# Editing a minibinder against prophage PssSM-03

The target, a protein or protein domain from prophage PssSM-03: MSKAFDMELFLTGVLTGSHTTRQRHLRQAKAIQTAIADHWQRDNPWTWQKKHLTWFLNHHVNLHAESTRYYYLLTMHLVVLRLGKTWQFTIRQR

The starting binder, 79 residues long: NENDEGLLMSRKTLRKLAKFFKRVKRKRKLSAATLAKVDAFIAAVESGNYSAASRILLEVLPEFSELVTEFFDEEEAAQ

Co-folded model of the target and the binder:
Amino acid sequence: MSKAFDMELFLTGVLTGSHTTRQRHLRQAKAIQTAIADHWQRDNPWTWQKKHLTWFLNHHVNLHAESTRYYYLLTMHLVVLRLGKTWQFTIRQR
Amino acid sequence: NENDEGLLMSRKTLRKLAKFFKRVKRKRKLSAATLAKVDAFIAAVESGNYSAASRILLEVLPEFSELVTEFFDEEEAAQ
């Protein structure tokens, strides 16, 4: 069994807020990592492209309550910030 | 339904959040950056520009994001 890429270490410089807030972001970052790794075989965010995060948003995030969607989008923006990218995302609702 | 298409949150939730921010402004000292975002958010909601309000929510600023978290925590506790 191989270890997954360490999302906590990756996000250390950008995680902020209360302990609870930071733990929520980390939990969600790991969920994003798991989903992208399962679907795209990429557990290392340094290999991700905008399309991987857009895919996650479209297939996972829009099924959640408003607060959970907000937290996922914030978590995605923290990942993007850590990667040094300027990717923007839009939620489509039905 | 048409009014909520493409929004991060419903218009009702955005209006409640704007009221929450008005309370917070009266009770706490906010950093200049956070106060500017709070004011811009309130103005967007009050002018009916819910798309702009939603975009403001997604800008990464830790103090501001923690306020939104407090809002949702209060809403959950009230249920």

The site comprised a helical stretch of the target, including E66, S67, R69, Y70, Y71, L73, L74 and H77, and its terminal loop, Q88 to R94. The binder met it with an N-terminal loop, helices 1, 3 and 4, and the loop joining the last two. All structures and binding effects here are a model's predictions, plausible but unmeasured. Each mutant was compared with the reference, the best design up to that point.

## S65P

S65P, in binder helix 4, reduced predicted binding. The serine had only grazed target Y70 and L74, and the proline mutant had no reliable pose. Proline lacks a backbone NH and may have disturbed the helix.

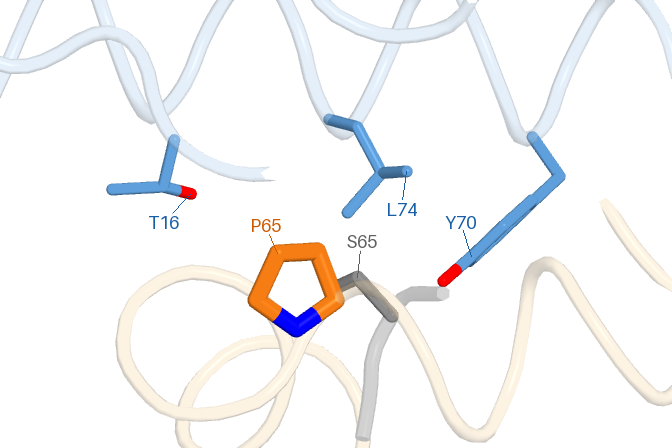
S65P with target T16, Y70 and L74; close-ups show old side chains in gray, new ones in orange and target residues in blue. Only one of the repeated predictions is pictured each time, with dashes for its possible hydrogen bonds; the text counts only contacts that most of the models share.

## E5R, F64L and S65P

Combining E5R in the N-terminal loop with F64L and S65P in helix 4 weakened the modelled interaction. Neither binder E5 nor F64 had held a steady contact. The mutant again could not be placed confidently, which proline alone might explain.

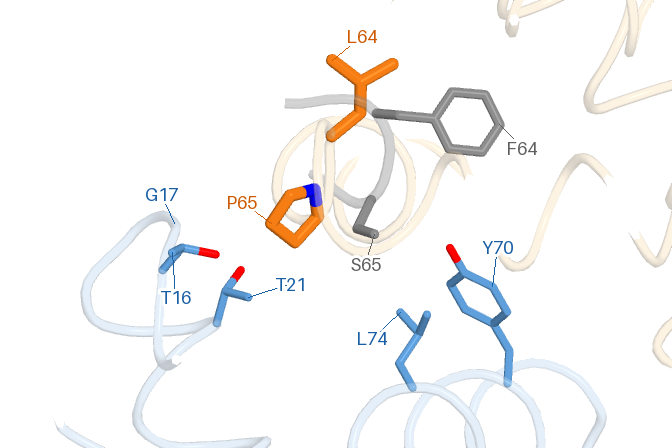
S65P and F64L, overlaid on the earlier pose, with target Y70 and L74.

## E5R, E59R and D73K

E5R, E59R (in the loop after helix 3) and D73K (helix 4) greatly improved predicted binding, and this mutant became the reference. None of the original acidic residues had touched the target steadily; of their replacements, only R5 did, against target Q93. The pose shifted: binder L8 reached target I91 and binder L61 met target Y70 and L73, while contacts with target T16 and S18 disappeared. No edit could be credited individually.

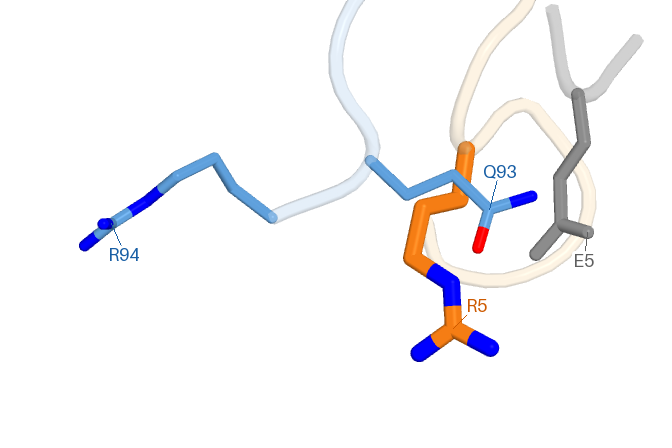
E5R with target Q93 and R94.

## F72V

With F72V in helix 4, the modelled interaction became much weaker. Phenylalanine had lain against target E66, S67 and Y70. Valine kept the first two but lost Y70, probably for lack of reach, and the binder shifted.

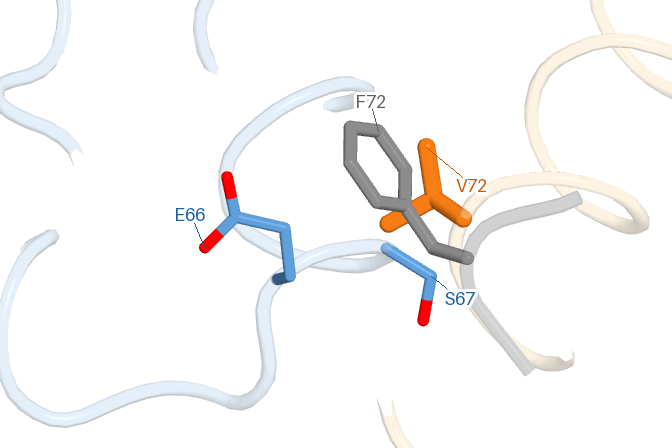
F72V with target E66 and S67, the old binder overlaid on the new pose.

## F72Y

F72Y also sharply reduced predicted binding. Tyrosine retained target S67 and Y70 but lost E66, and binder M9 left target Y70. New backbone hydrogen bonds elsewhere did not compensate, suggesting that the added hydroxyl fitted poorly.

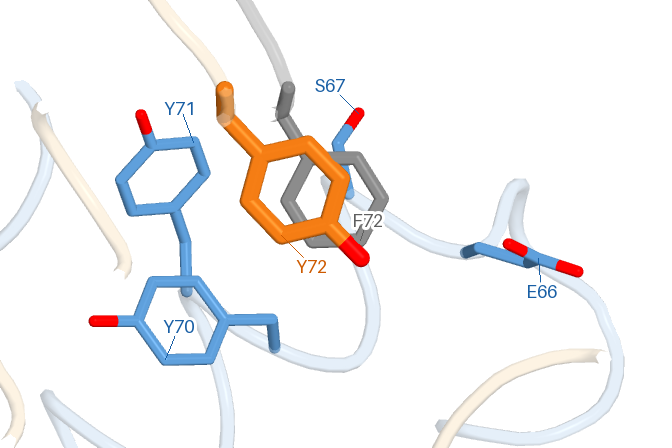
F72Y with target E66, S67, Y70 and Y71.

## G6T

G6T, in the N-terminal loop, made binding less likely by the model. Glycine had brushed target I91 and Q93; threonine brushed T90 instead, and binder R5 lost target Q93. A branched residue may have restricted the loop's shape.

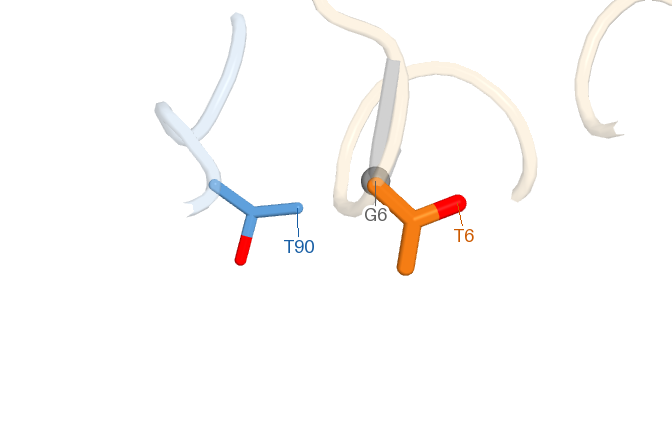
G6T with target T90, the old binder overlaid on the new pose.

## L58M

L58M, in helix 3, left predicted binding about unchanged and was not kept. Methionine preserved leucine's contact with target L73 and added F89, while binder L8 lost target I91. A flexible hydrophobic side chain seemed an adequate substitute.

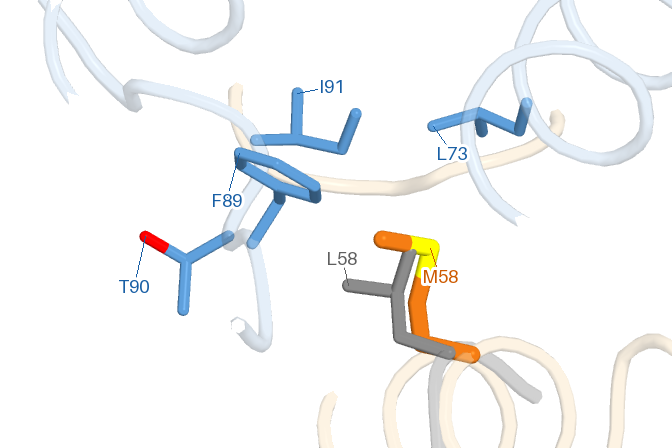
L58M with target L73, F89, T90 and I91.

## M9S

The loop edit M9S greatly weakened the modelled interaction. Methionine had rested on target Y70; serine hydrogen-bonded to target E66 instead. The pose moved, and binder S10 lost its backbone bond to that glutamate. The new polar contact apparently could not replace packing on the ring.

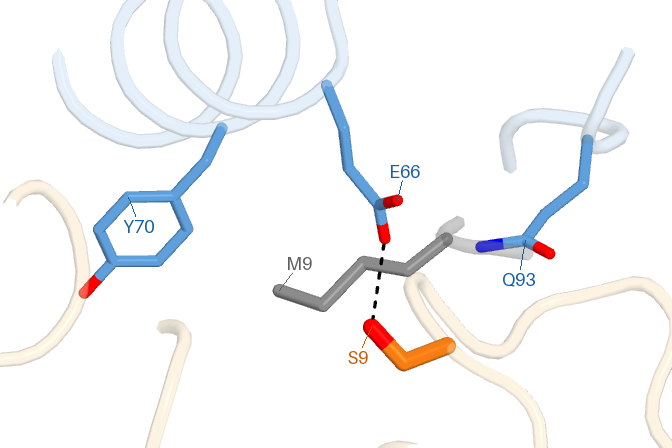
M9S with target E66, Y70 and Q93.

## L7W, L58D and S65Y

Together, L7W (N-terminal loop), L58D and S65Y made binding far less likely by the model. Where leucine had barely made contact, W7 met target V61 and paired backbones with R92. Binder Y65 extended from target L74 to Y70 and H77. However, binder D58 exchanged target L73 for T90 and a backbone bond to I91, and the pose shifted. Placing a charge at a hydrophobic contact may have outweighed the gains.

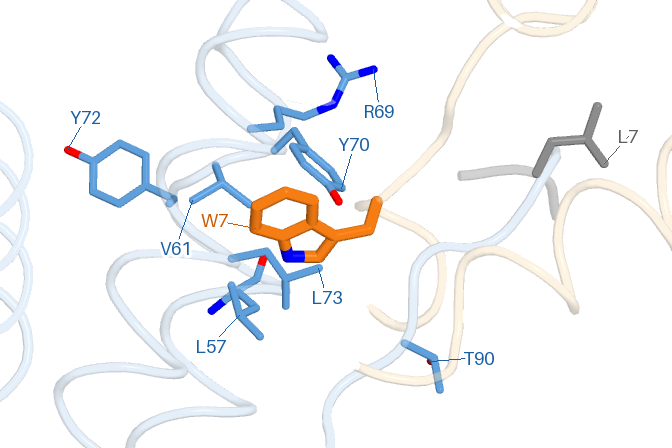
L7W with target V61, R69 and L73, the old binder overlaid on the new pose.

## L58F, P62V and E76P

Predicted binding fell steeply with L58F and the helix 4 edits P62V and E76P. Binder F58 lost target L73 and only skimmed F89 and T90. Binder V62 kept target H77 and added L74, while P76 lost a faint contact with target S67. The bulky ring or the new helical proline could have been responsible.

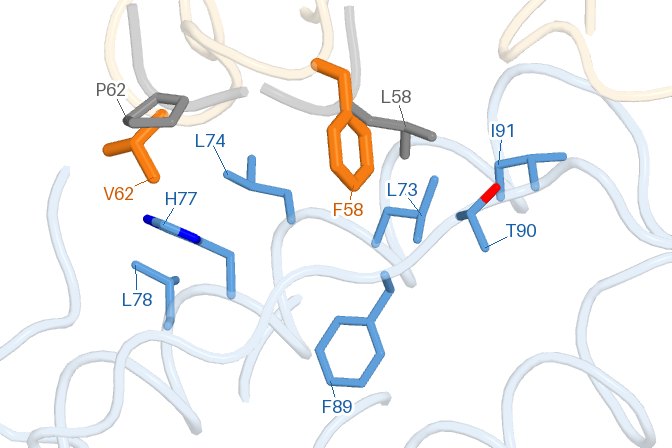
L58F and P62V with target L73, L74, H77, F89 and T90.

## F72H

F72H left the modelled interaction much weaker. Of phenylalanine's partners, histidine kept target S67 but lost E66 and Y70, and the pose shifted. Alongside valine and tyrosine, this suggested a need for a large, wholly nonpolar ring.

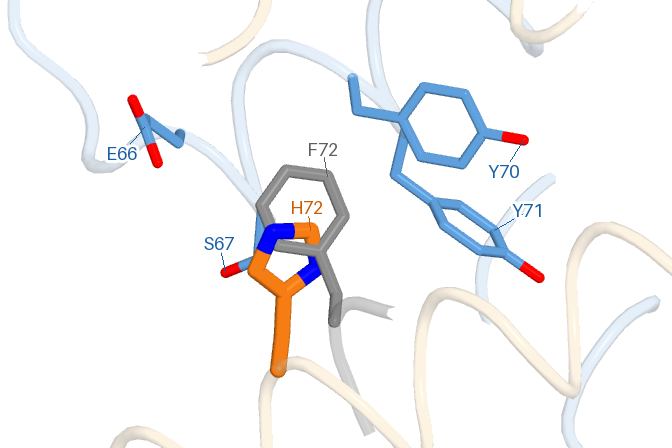
F72H with target E66, S67, Y70 and Y71.

## L8R, R59Q and L61K

The loop edits L8R, R59Q and L61K strongly reduced predicted binding. Binder R8 left target L73 and I91 for R92 and R94, bringing like charges together. Binder K61 lost leucine's hold on target Y70, L73 and L74, and position 59 remained without a steady partner. Charging two hydrophobic contacts probably drove the accompanying shift in pose.

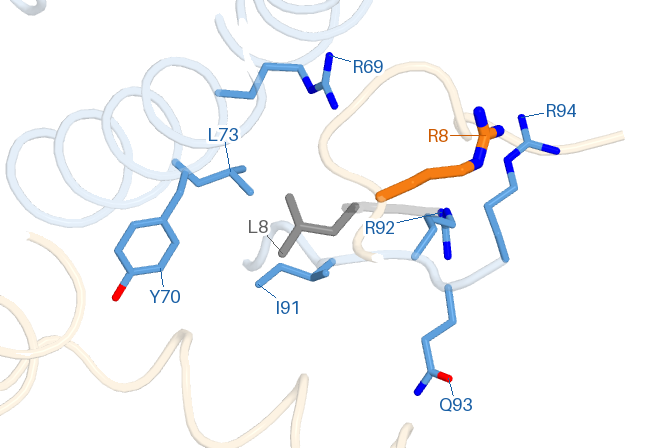
L8R with target L73, I91, R92 and R94.

## L7F, S10A and T13G

By the model, L7F, S10A (both N-terminal loop) and T13G (helix 1) made binding less likely. In a shifted pose, binder F7 gained packing on target R69, L73 and I91 and a backbone bond to R92. But binder positions 10 and 13 lost their hydroxyls and their hydrogen bonds to target E66, plausibly the greater cost.

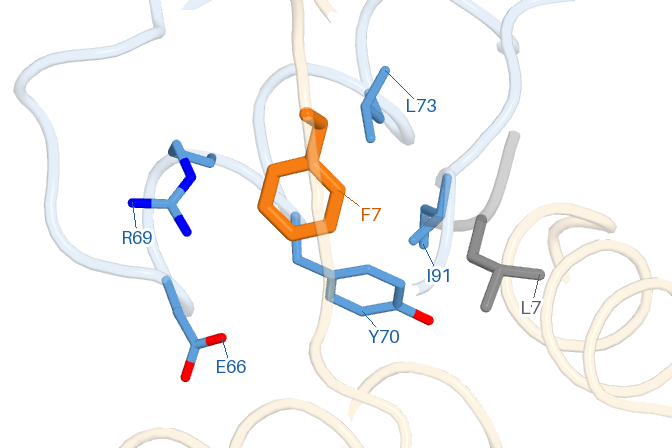
L7F with target R69, L73 and I91, the old binder overlaid on the new pose.

## T69I

T69I, in helix 4, strengthened the modelled interaction and was carried into the new reference. Isoleucine kept threonine's contact with target Y71 and added L74, so a larger nonpolar group seemed to suit this patch. Binder L58 gained target T90 and I91, and binder V60 gained target L73, which binder L8 and L61 relinquished.

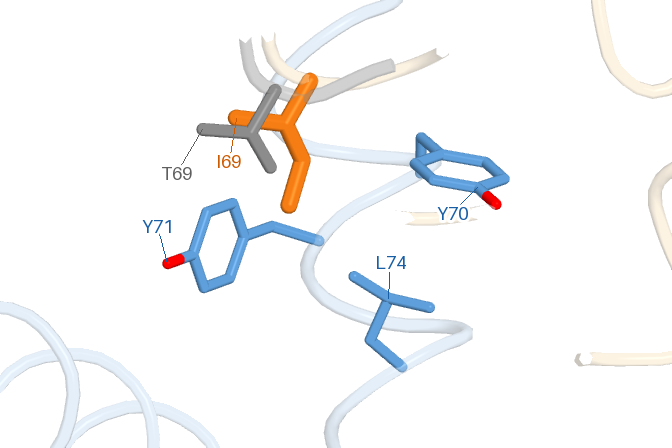
T69I with target Y70, Y71 and L74.

## M9F, L57F and F64Y

M9F, L57F (helix 3) and F64Y reduced predicted binding. Binder F9 kept target Y70 and added E66, binder F57 firmed up a marginal contact with target Y70, and binder Y64 still only grazed that ring. Binder V60 lost target L73, but the contacts did not clearly explain the decline.

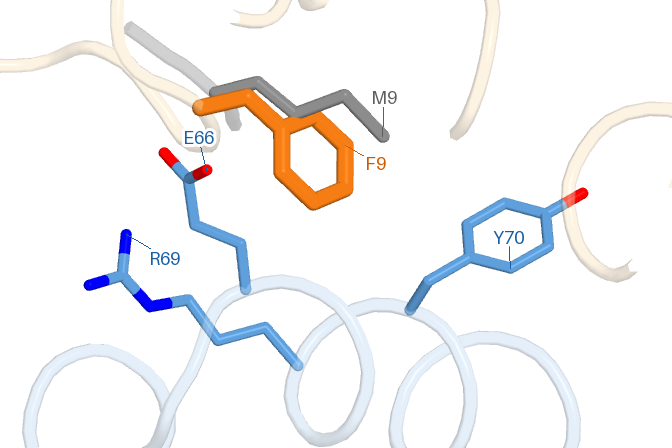
M9F with target E66, R69 and Y70.

## L8F, L58A and S65V

The modelled interaction weakened greatly with L8F, L58A and S65V. Binder F8 kept target I91 but lost Y70 and the backbone bond to R69. Binder A58 gave up firm packing on target L73, T90 and I91, and binder V65 kept target L74 but lost serine's hydrogen bond to Y70. Any of these losses could have mattered.

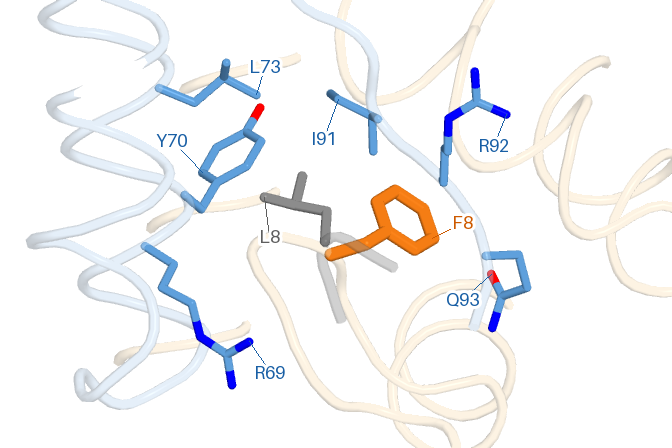
L8F with target R69, Y70, L73 and I91.

## L58Y

L58Y made binding far less likely by the model. Leucine had nestled against target L73, T90 and I91, with a backbone bond to H77. Tyrosine made only glancing contacts, and nearby binder V60 lost target L73 and L74. As with phenylalanine, a rigid ring seemed the wrong shape.

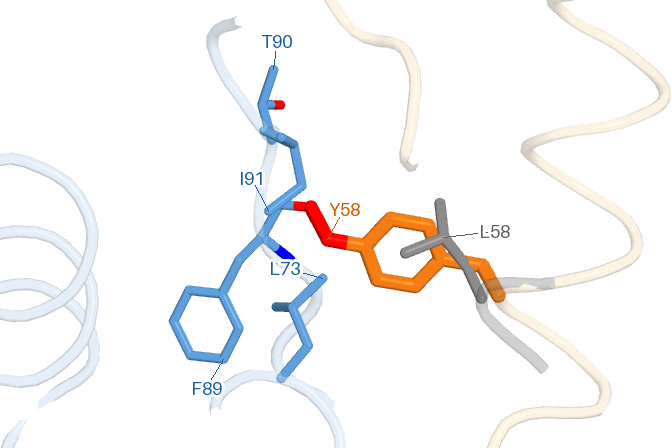
L58Y with target L73, F89, T90 and I91, the old binder overlaid on the new pose.

## The resulting design

The best design overall carried E5R, E59R, T69I and D73K: NENDRGLLMSRKTLRKLAKFFKRVKRKRKLSAATLAKVDAFIAAVESGNYSAASRILLRVLPEFSELVIEFFKEEEAAQ

Its interface was confidently modelled, and its predicted binding far exceeded that of the start. Binder R59 now touched target Q88, and binder R5 lay against target Q93 and R94 despite the like charge.

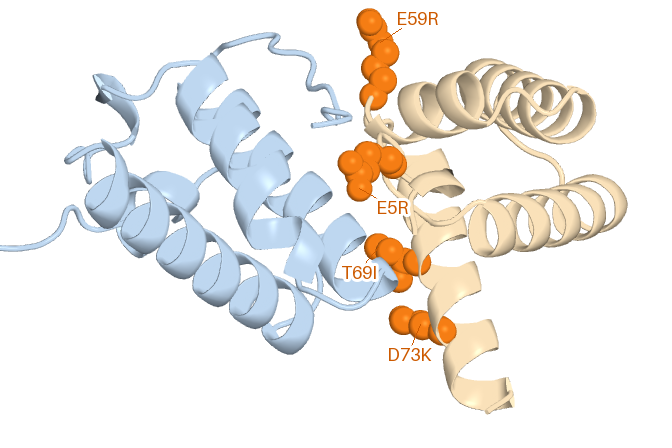
The final complex, with the target pale blue, the binder pale orange and altered side chains as orange spheres.

## What this target wants from a binder

The predictions favored nonpolar cover for target Y70, Y71, L73, L74 and I91. On the binder, that meant phenylalanine at 72, isoleucine over threonine at 69, methionine over serine at 9, and leucine at 58, where methionine was also tolerated. Binder L8, V60 and V68 completed this surface, though none was tested alone.

The favored polar contacts came from small hydroxyl side chains: binder S10 and T13 to target E66, and binder S65 to target Y70. Basic residues at binder positions 5, 59 and 73 were preferred to acidic ones as a set.

The predictions argued against proline at binder 65, threonine at 6, aromatic rings at 58, and smaller or more polar residues at 72. With less certainty, since those edits came in groups, they also disfavored charges at 8, 58 and 61. New contacts often failed to pay when the existing packing was disturbed.